# Reading an antibody interface on a Pseudomonas surface-adhesin E family protein

The surface covered here is a run of strand residues flanked by loops. An exposed tryptophan, tyrosines and a few aliphatic side chains give it greasy ground, while several glutamates and an aspartate make much of it acidic. The target is a surface-adhesin E family protein from Pseudomonas, and the sequence shown may be only one domain of it. The binder is an antibody Fv, a heavy and a light variable domain.

Every structure and every verdict below is a computed prediction of interface quality; no experiment stands behind any of them.

Target sequence: MSTKGAIRTDAGRYEVWFKIDSPLPPICRGNAFARSPADSVICESEKRSKTESSLSYYEINCARGTSRITQSIDYNFEGEVITQSDNESAKWTRPYPDSIGEGLNRLFCEKRD

Starting antibody: VH: QVQLQESGPGLVKPSQTLSLTCTVSAYSIRRMGYWNWIRQHPGKGLEWIGYIDQFGGTNYNPSLKSRVTISRDTSKNQFSLKLSSVTAADTAVYYCARIIPNGRDHSWGQGTTLTVSS VL: DIQMTQSPSSLSASVGDRVTITCRASQNIRRYLAWYQQKPGKVPKPLIYSASRLESGVPSRFSGSGSGTDFTLTISSLQPEDVATYFCHQSYGDPWTFGAGTKLELK

Modelled complex:
Amino acid sequence: MSTKGAIRTDAGRYEVWFKIDSPLPPICRGNAFARSPADSVICESEKRSKTESSLSYYEINCARGTSRITQSIDYNFEGEVITQSDNESAKWTRPYPDSIGEGLNRLFCEKRD
Amino acid sequence: QVQLQESGPGLVKPSQTLSLTCTVSAYSIRRMGYWNWIRQHPGKGLEWIGYIDQFGGTNYNPSLKSRVTISRDTSKNQFSLKLSSVTAADTAVYYCARIIPNGRDHSWGQGTTLTVSS
Amino acid sequence: DIQMTQSPSSLSASVGDRVTITCRASQNIRRYLAWYQQKPGKVPKPLIYSASRLESGVPSRFSGSGSGTDFTLTISSLQPEDVATYFCHQSYGDPWTFGAGTKLELK
């Protein structure tokens, strides 16, 4: 997982893309020649249903300790879009402990690297 | 909803640098999308020039790479193309476009015609 | 470079006909394929994304299919306003490439 393209839009305001990449489903790992026909069917089904990569656009308000996601896109292992959302009116929330939102608030609001 | 508009000169002399700007409205260029320049020669198909992505990274068509620079100005919500050392072969309609790989909500500008002539 | 080969290069059909246009990629592009419609003197208009999904506002007579290397755009019942050039576009590998186009005309 990683942050990309972080910018400061105002004092204590940040916007950043957060990317999560996932490995192949367990049934698809290893040597395809050794995979049974039944397991190959399951592997192909899981490639379509499971997320390979997820991108989320976080907006961060340091003064209030809040963040929100206003955009996201999820791709499966066949390159199909599973979800694509764009909600400019998403609510600002205080992130729960150990959430991605908390980690991003700490990264941009509390620390100078 | 996203609107893109190309601007630049209509006529450029050989050996000069073409400079085009795409102004994006109703949507921030920092948000989802690859911000592309694409051209179409008279009576021909479409040629991808390159993009600047939502992260600020650039990628160029290898056939043009030595002459192309794409940049963005997020404060003006614009991205730009510079194409150096132009020749008559660069005469085309130039489009800017928002493209999301394998996703929806692609948008194109109206296009601007560039003629390279003495 | 991933080459996108469209066929046919041109096509004449009558109103009401089923029209099929194909696009072949020189290597596996999964489903990273889009179809565009370009009417004379107009900007390309997005029709299909992710090989088979319609863009908003595109009539249901348009459909797309395929994955990997072989892709098809189908118009189930041709209308007069469908006269255009149709392009496929891959966004899987760099450089991004377009097919040469298929010019569709009325008989």

Residues are numbered sequentially along each chain as shown. In the starting model, the first heavy-chain loop lies over the strands, where heavy Met32 packs on target Trp17, Gln71, Ser72, Ile73 and Gln84. The second heavy loop reaches Trp17 and Lys4, and the third runs along Tyr75, Gly79 and Gln84. The light chain sits over the loop around Glu78 and Glu80. Each round edits the parent, meaning the best design so far.

1. What happens when heavy Arg31, in the first heavy loop, is cut down to serine (R31S)? The design ranks level with its parent, which stays unchanged. Arg31 forms salt bridges with target Glu59 and Asp86, hydrogen-bonds to Thr70 and packs on Tyr57 and Gln71. Ser31 keeps only a hydrogen bond to Gln71. Nearby, heavy Tyr27 trades its hydrogen bond to Gln71 for packing on Asp86, and heavy Arg30 gains a hydrogen bond to Tyr57. Those neighbors may make up for part of the lost charge pairing.

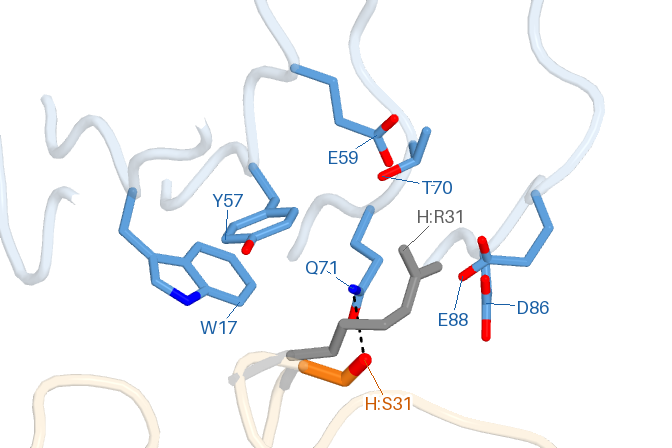
Heavy R31S near target Glu59, Thr70, Gln71 and Asp86, with the old side chain in gray, the new one in orange and the target's residues in blue. In every panel, a dashed line is a polar contact in that particular model; the text counts only contacts that most of the models share.

2. Could a lysine serve at heavy position 102, in the third heavy loop (N102K)? The calculation disfavors it, and the parent keeps its asparagine. The side chain of Asn102 hydrogen-bonds to the backbone of target Gly79. With Lys102, the model offers no placement worth trusting. A positive charge near Glu78 and Glu80 sounds reasonable on paper, so the contacts leave this result unexplained.

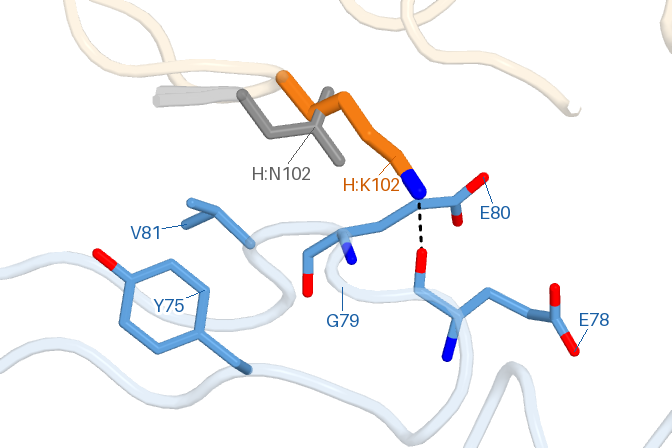
Heavy N102K beside target Glu78, Gly79, Glu80 and Val81.

3. What about the opposite charge at the same position, aspartate for asparagine (N102D)? This edit, too, is predicted to impair binding, and it is not carried forward. Asp102 is close to asparagine in size but carries a negative charge. Again the modelled position is too uncertain to read, so whether the hydrogen bond to the Gly79 backbone survives is unknown, and no cause can be assigned.

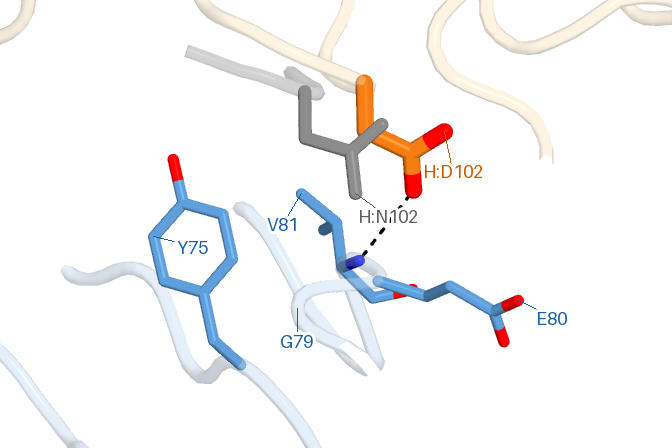
Heavy N102D beside target Tyr75, Gly79, Glu80 and Val81.

4. How does the second heavy loop respond when its polar and aromatic neighbors become phenylalanine and aspartate (heavy Q54F with F55D)? The pair ranks worse, and the parent stands. Gln54 packs on target Trp17, and Phe55 packs on Trp17 and Lys4. Neither replacement is placed with confidence. One plausible cost is a charged Asp55 where an aromatic ring had met Trp17, but the two edits came together and cannot be judged apart.

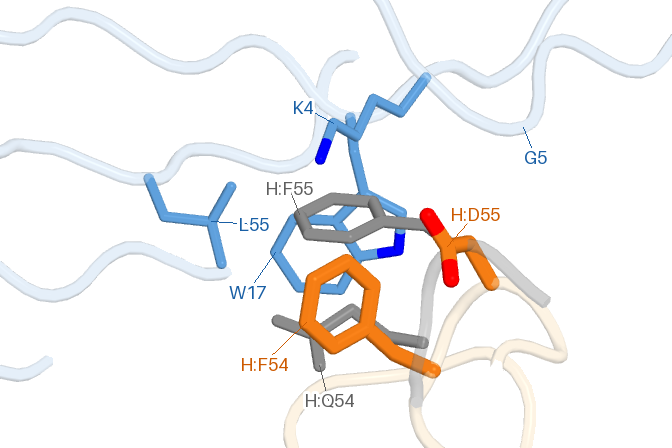
Heavy Q54F and F55D near target Lys4, Trp17 and Leu55.

5. Does Phe54 fare differently with a glutamine at heavy position 31 (R31Q with Q54F)? The modelled interaction gets weaker, so neither edit is kept. Gln31 cannot form Arg31's salt bridges with target Glu59 and Asp86, yet Ser31 cannot either, and that edit ranked level. Lost charge is therefore not a sufficient explanation. Phe54 is common to this round and the last, though it has not been tried alone, and neither new side chain has a dependable position.

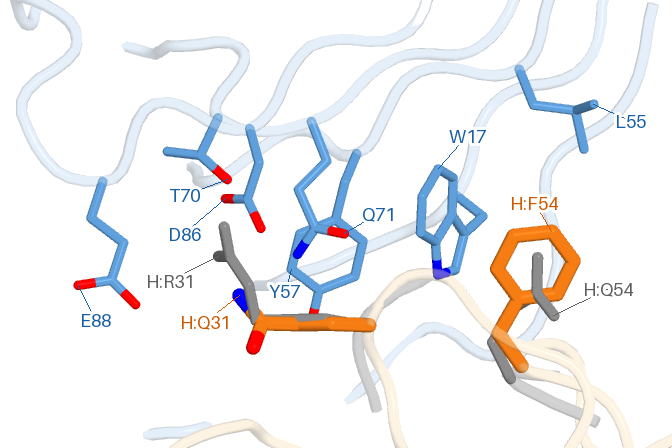
Heavy R31Q and Q54F near target Trp17, Tyr57, Thr70, Gln71 and Asp86.

6. What does methionine do at heavy position 54 (Q54M)? It ranks better, and Met54 joins the parent. Like Gln54 before it, Met54 packs on target Trp17. Elsewhere, heavy Tyr27 loses its hydrogen bond to Asp86. Since the partner is the same, the gain probably comes from the character of the side chain: methionine is less polar than glutamine, which suits the broad aromatic face of a tryptophan.

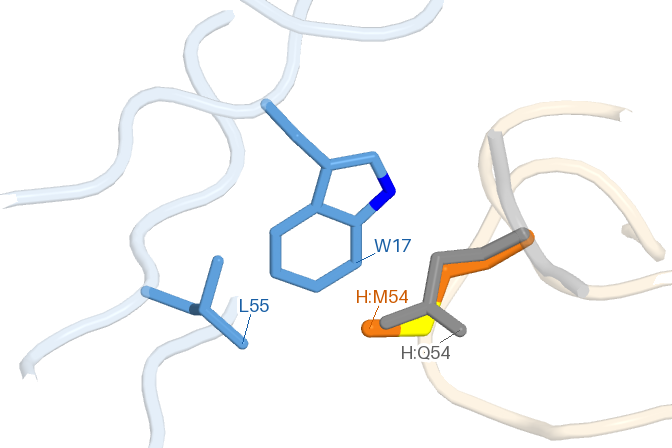
Heavy Q54M near target Trp17 and Leu55.

7. Can heavy Pro101, in the third heavy loop, become tryptophan while light Arg31, in the first light loop, becomes glycine (heavy P101W with light R31G)? The pair is predicted to be severely damaging, and the parent is unchanged. Pro101 makes a backbone hydrogen bond to target Tyr75; light Arg31 packs on Glu80 and forms a salt bridge with it. Glycine has no side chain to do that, and tryptophan is far bulkier than proline. Either could be at fault, and the model does not position either one reliably.

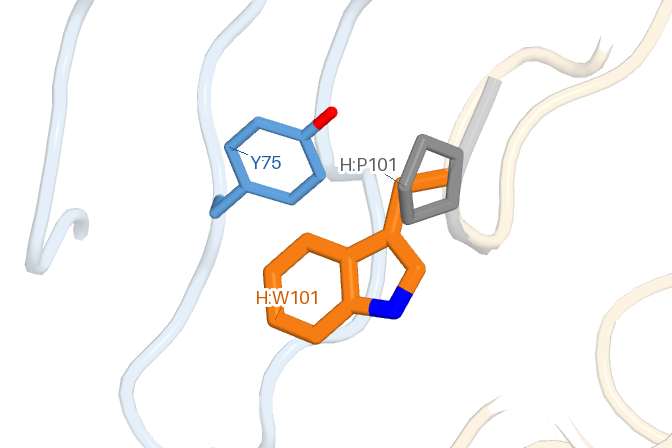
Heavy P101W near target Tyr75.

8. And if the tryptophan goes one position earlier, with asparagine at light position 31 (heavy I100W with light R31N)? This ranks far worse, and the parent is retained. Heavy Ile100 makes only slight contact with target Ile73, Tyr75 and Gln84, while light Arg31 holds its salt bridge with Glu80. Asparagine is neutral, so that charge pairing cannot persist. Both edits lack a clear pose, and their effects cannot be separated.

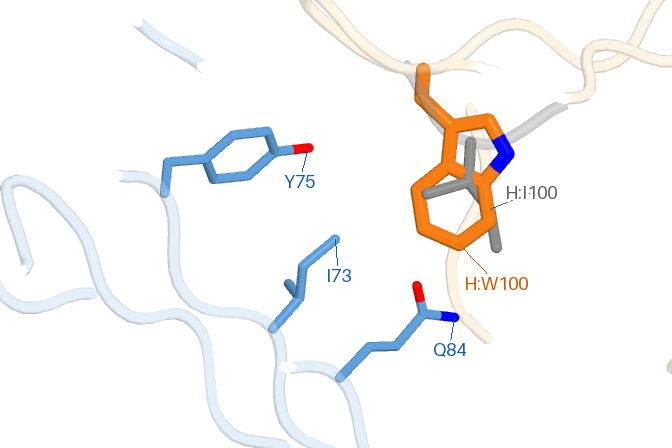
Heavy I100W near target Ile73, Tyr75 and Gln84.

9. With Met54 now in place, how does serine at heavy position 31 compare (R31S again)? It is predicted to be tolerated, no better and no worse, and Arg31 remains in the parent. Here Arg31 forms salt bridges with target Glu59, Asp86 and Glu88, hydrogen-bonds to Thr70 and packs on Gln71. Ser31 is left with a hydrogen bond to Gln71, while heavy Tyr27 adds packing on Asp86. As before, the small polar residue may be passable because it still answers Gln71.

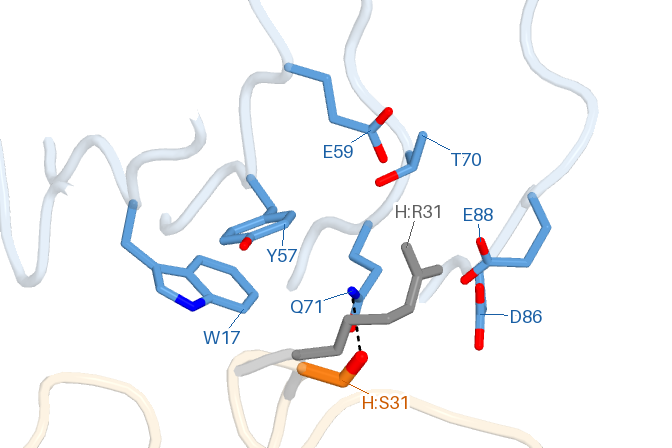
Heavy R31S, now in the Met54 parent, near target Glu59, Thr70, Gln71, Asp86 and Glu88.

10. What comes of pairing leucine at heavy position 55 with aspartate at heavy position 102 (F55L with N102D)? The calculation favors the pair, and both edits enter the parent. Leu55 packs on the same target residues as Phe55: Lys4, Trp17 and Leu55. The side chain of Asp102 now hydrogen-bonds to the backbone of Val81 and packs on that residue, in place of Asn102's bond to Gly79. Light Tyr32 gains a hydrogen bond to the Gly79 backbone, and light Arg53 loses its bond to the Val81 backbone. N102D alone ranked worse in the original parent, so its value may depend on context; how much Leu55 contributes is unresolved.

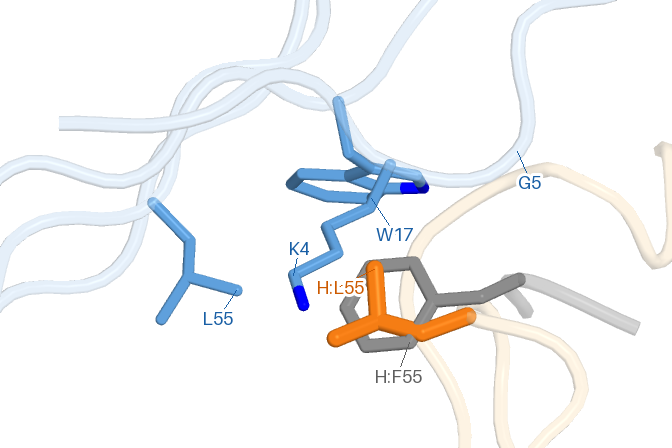
Heavy F55L near target Lys4, Trp17 and Leu55.

11. Would an aromatic at heavy position 31 work, alongside leucine at heavy position 100 (R31F with I100L)? The combination is predicted to impair binding and is dropped. Phe31 still packs on target Tyr57 and Gln71, but the salt bridges with Glu59 and Asp86 and the hydrogen bond to Thr70 disappear. Leu100 touches only Gln84, and lightly. Heavy Asp102 picks up hydrogen bonds to Gln84, while heavy Pro101 loses its backbone bond to Tyr75. An apolar ring probably leaves these charged and polar neighbors unanswered, though the leucine may share the blame.

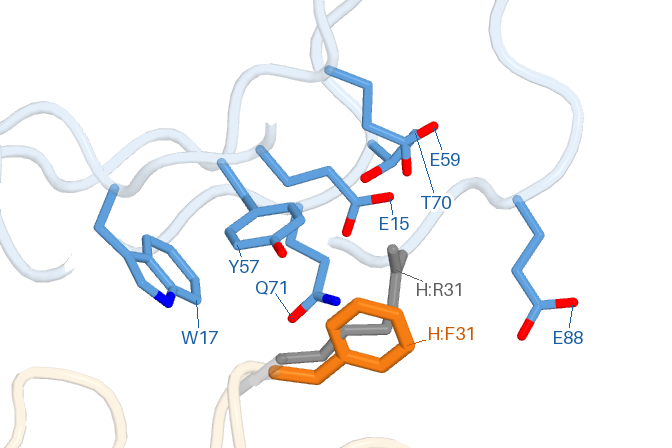
Heavy R31F near target Tyr57, Glu59, Thr70, Gln71 and Glu88.

12. What if heavy Arg30 becomes tyrosine and light Tyr32 becomes lysine (heavy R30Y with light Y32K)? The modelled interaction gets stronger, and both edits are carried forward. Arg30 forms a salt bridge with target Glu15, hydrogen-bonds to Tyr57 and packs on Ile7 and Tyr57. Tyr30 gives up that charge pairing; its side chain hydrogen-bonds to the backbone of Lys4 and Gly5 and packs on Ile7, Trp17 and Tyr57. The backbone hydrogen bond to Trp17 persists. Light Lys32 makes the same contacts with Gly79 as Tyr32 did. An aromatic ring among aromatic and aliphatic residues is a likely contributor, but the pair was not split.

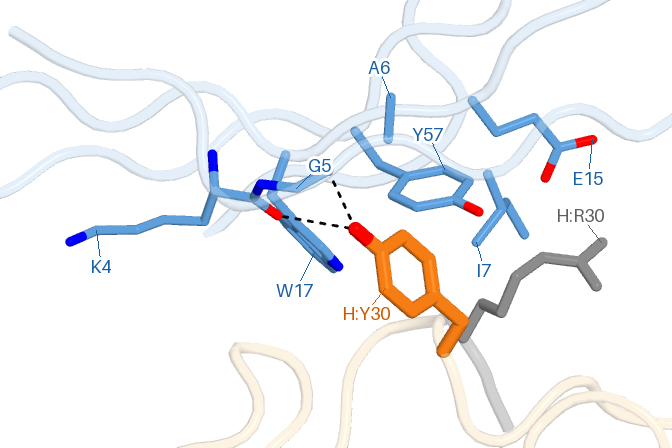
Heavy R30Y near target Lys4, Gly5, Ile7, Glu15, Trp17 and Tyr57.

13. Does a larger aromatic at heavy position 30, with serine at heavy position 102, change the picture (Y30W with D102S)? The pair ranks about equal to the parent, which keeps Tyr30 and Asp102. Trp30 packs on target Ile7 and Tyr57 and hydrogen-bonds to Glu15 and Tyr57, but loses the bonds to the Lys4 and Gly5 backbone. Ser102 keeps the hydrogen bond to the Val81 backbone without the packing on Glu80 and Val81. Gains and losses seem roughly to cancel.

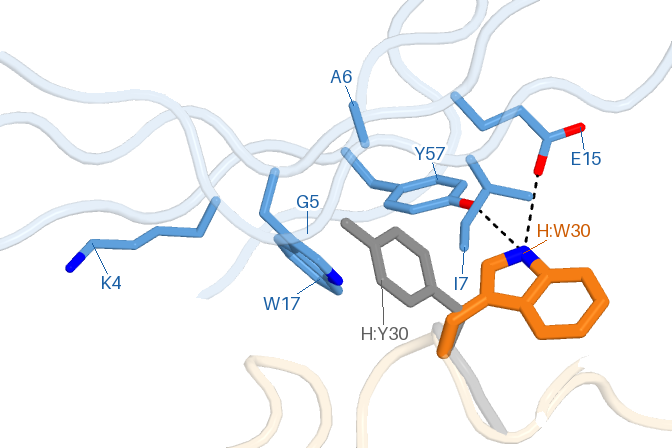
Heavy Y30W near target Lys4, Gly5, Ile7, Glu15, Trp17 and Tyr57.

14. Is the arginine at heavy position 104, late in the third heavy loop, replaceable by leucine (R104L)? The edit is predicted to be damaging, and Arg104 stays. Its side chain hydrogen-bonds to the backbone of target Gln84 and packs on that residue. Leu104 retains only the hydrogen bond made by its own backbone. Leucine's side chain cannot hydrogen-bond, which probably accounts for the drop, and here no second edit clouds the reading.

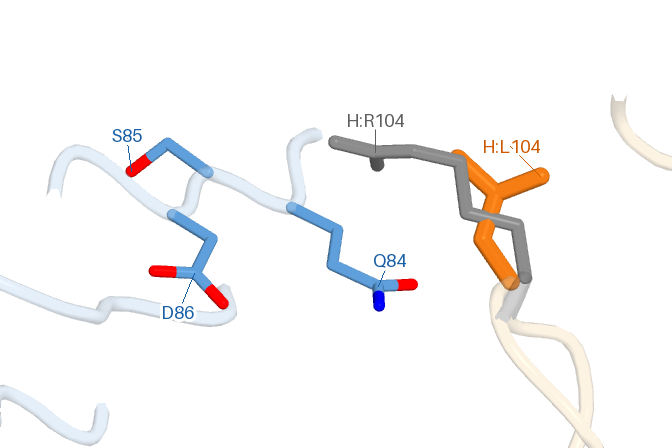
Heavy R104L near target Gln84, Ser85 and Asp86.

15. What does the light chain lose if Arg30, in its first loop, becomes glycine (light R30G)? Very little, by this calculation: the design ranks on a par with the parent, which is kept. Arg30 packs on target Glu78 and forms a salt bridge with it, whereas Gly30 merely grazes Glu80. That salt bridge probably lies at an exposed edge and adds little.

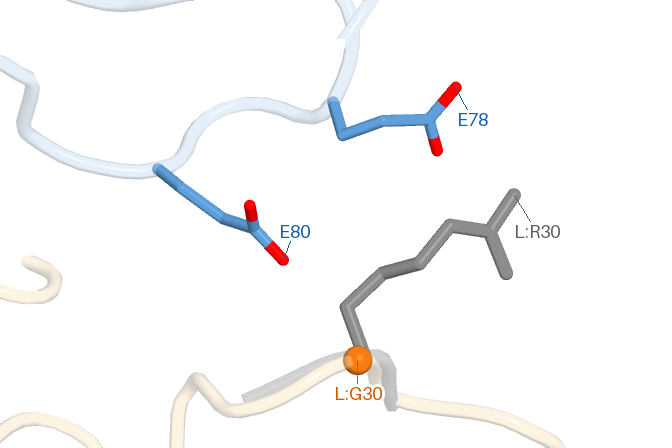
Light R30G near target Glu78 and Glu80.

16. How do proline at heavy position 27 and a return to phenylalanine at heavy position 55 perform together (Y27P with L55F)? They rank far worse, and the parent holds. Tyr27 hydrogen-bonds to target Gln71; Pro27 only brushes Glu88. Phe55 packs on Lys4, Trp17 and Leu55, just as Leu55 of the heavy chain does. Meanwhile, heavy Tyr30 loses its hydrogen bonds to the Lys4 and Gly5 backbone and its packing on Trp17. Proline, which stiffens a backbone, may disturb the loop, but the pairing leaves this unproven.

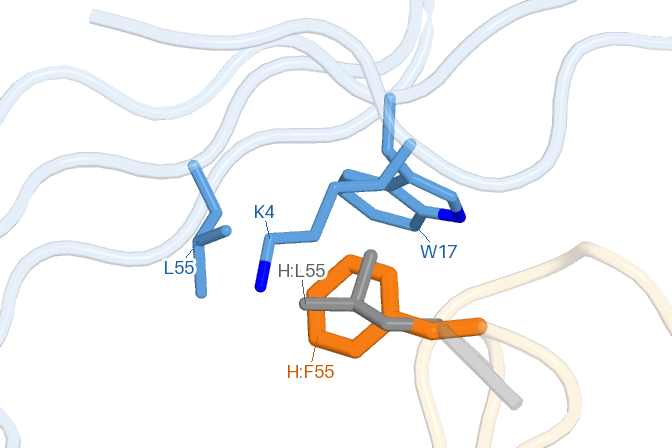
Heavy L55F near target Lys4, Trp17 and Leu55.

17. And lysine at light position 30, which keeps the charge but changes the shape (light R30K)? It makes no real difference to the predicted ranking, and Arg30 remains. Lys30 keeps the salt bridge with target Glu78 but not the packing, while light Arg31 gains a backbone hydrogen bond to Glu80. Glycine also ranked level here, so this position seems undemanding.

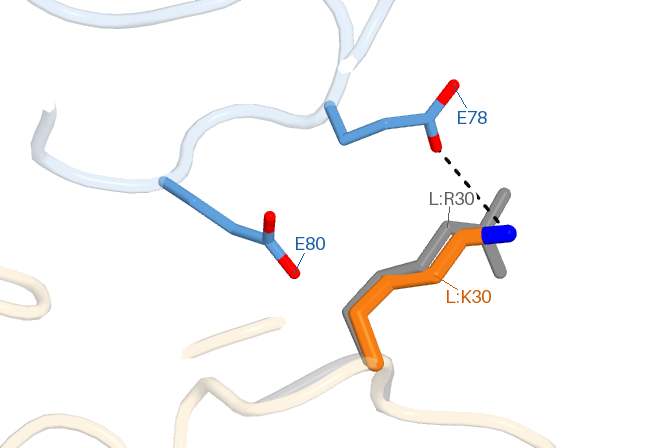
Light R30K near target Glu78 and Glu80.

The overall best is the parent left standing after the last round. It carries heavy R30Y, Q54M, F55L and N102D with light Y32K, and it is predicted to rank far better than the starting antibody. Whether it binds in reality is unknown.

Best design: VH: QVQLQESGPGLVKPSQTLSLTCTVSAYSIYRMGYWNWIRQHPGKGLEWIGYIDMLGGTNYNPSLKSRVTISRDTSKNQFSLKLSSVTAADTAVYYCARIIPDGRDHSWGQGTTLTVSS VL: DIQMTQSPSSLSASVGDRVTITCRASQNIRRKLAWYQQKPGKVPKPLIYSASRLESGVPSRFSGSGSGTDFTLTISSLQPEDVATYFCHQSYGDPWTFGAGTKLELK

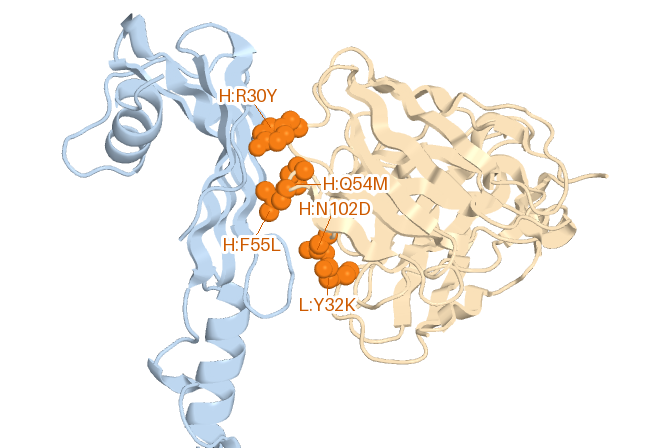
The whole final complex, with the target in pale blue, the binder in pale orange and the side chains that differ from the start as orange spheres.

## What this target wants from a binder

The predictions favor a heavy chain that meets the greasy ground with greasy side chains. Around target Trp17, that means methionine at heavy 54 and leucine at heavy 55, with tyrosine at heavy 30 reaching toward Lys4, Gly5 and Ile7. Phenylalanine at 54 appeared only in pairs that ranked worse, as did aspartate at 55, so both are best avoided, with some doubt. Heavy Met32 was never varied, but its central packing argues for leaving it alone.

Elsewhere, polar and charged groups matter more. Heavy 104 wants arginine, the clearest lesson here because leucine failed alone. Heavy 31 accepts arginine or serine, while glutamine and phenylalanine ranked worse in company. Heavy 102 depends on context: aspartate lost alone and won beside Leu55, and lysine lost. Tyrosine at heavy 27 looks worth keeping, and tryptophan at heavy 100 or 101 looks risky.

On the light chain, a basic residue at 31 suits target Glu80; both designs lacking it fell sharply, though each also carried a heavy-chain tryptophan. Light 32 can be tyrosine or lysine, each reaching Gly79, and light 30 appears free to vary.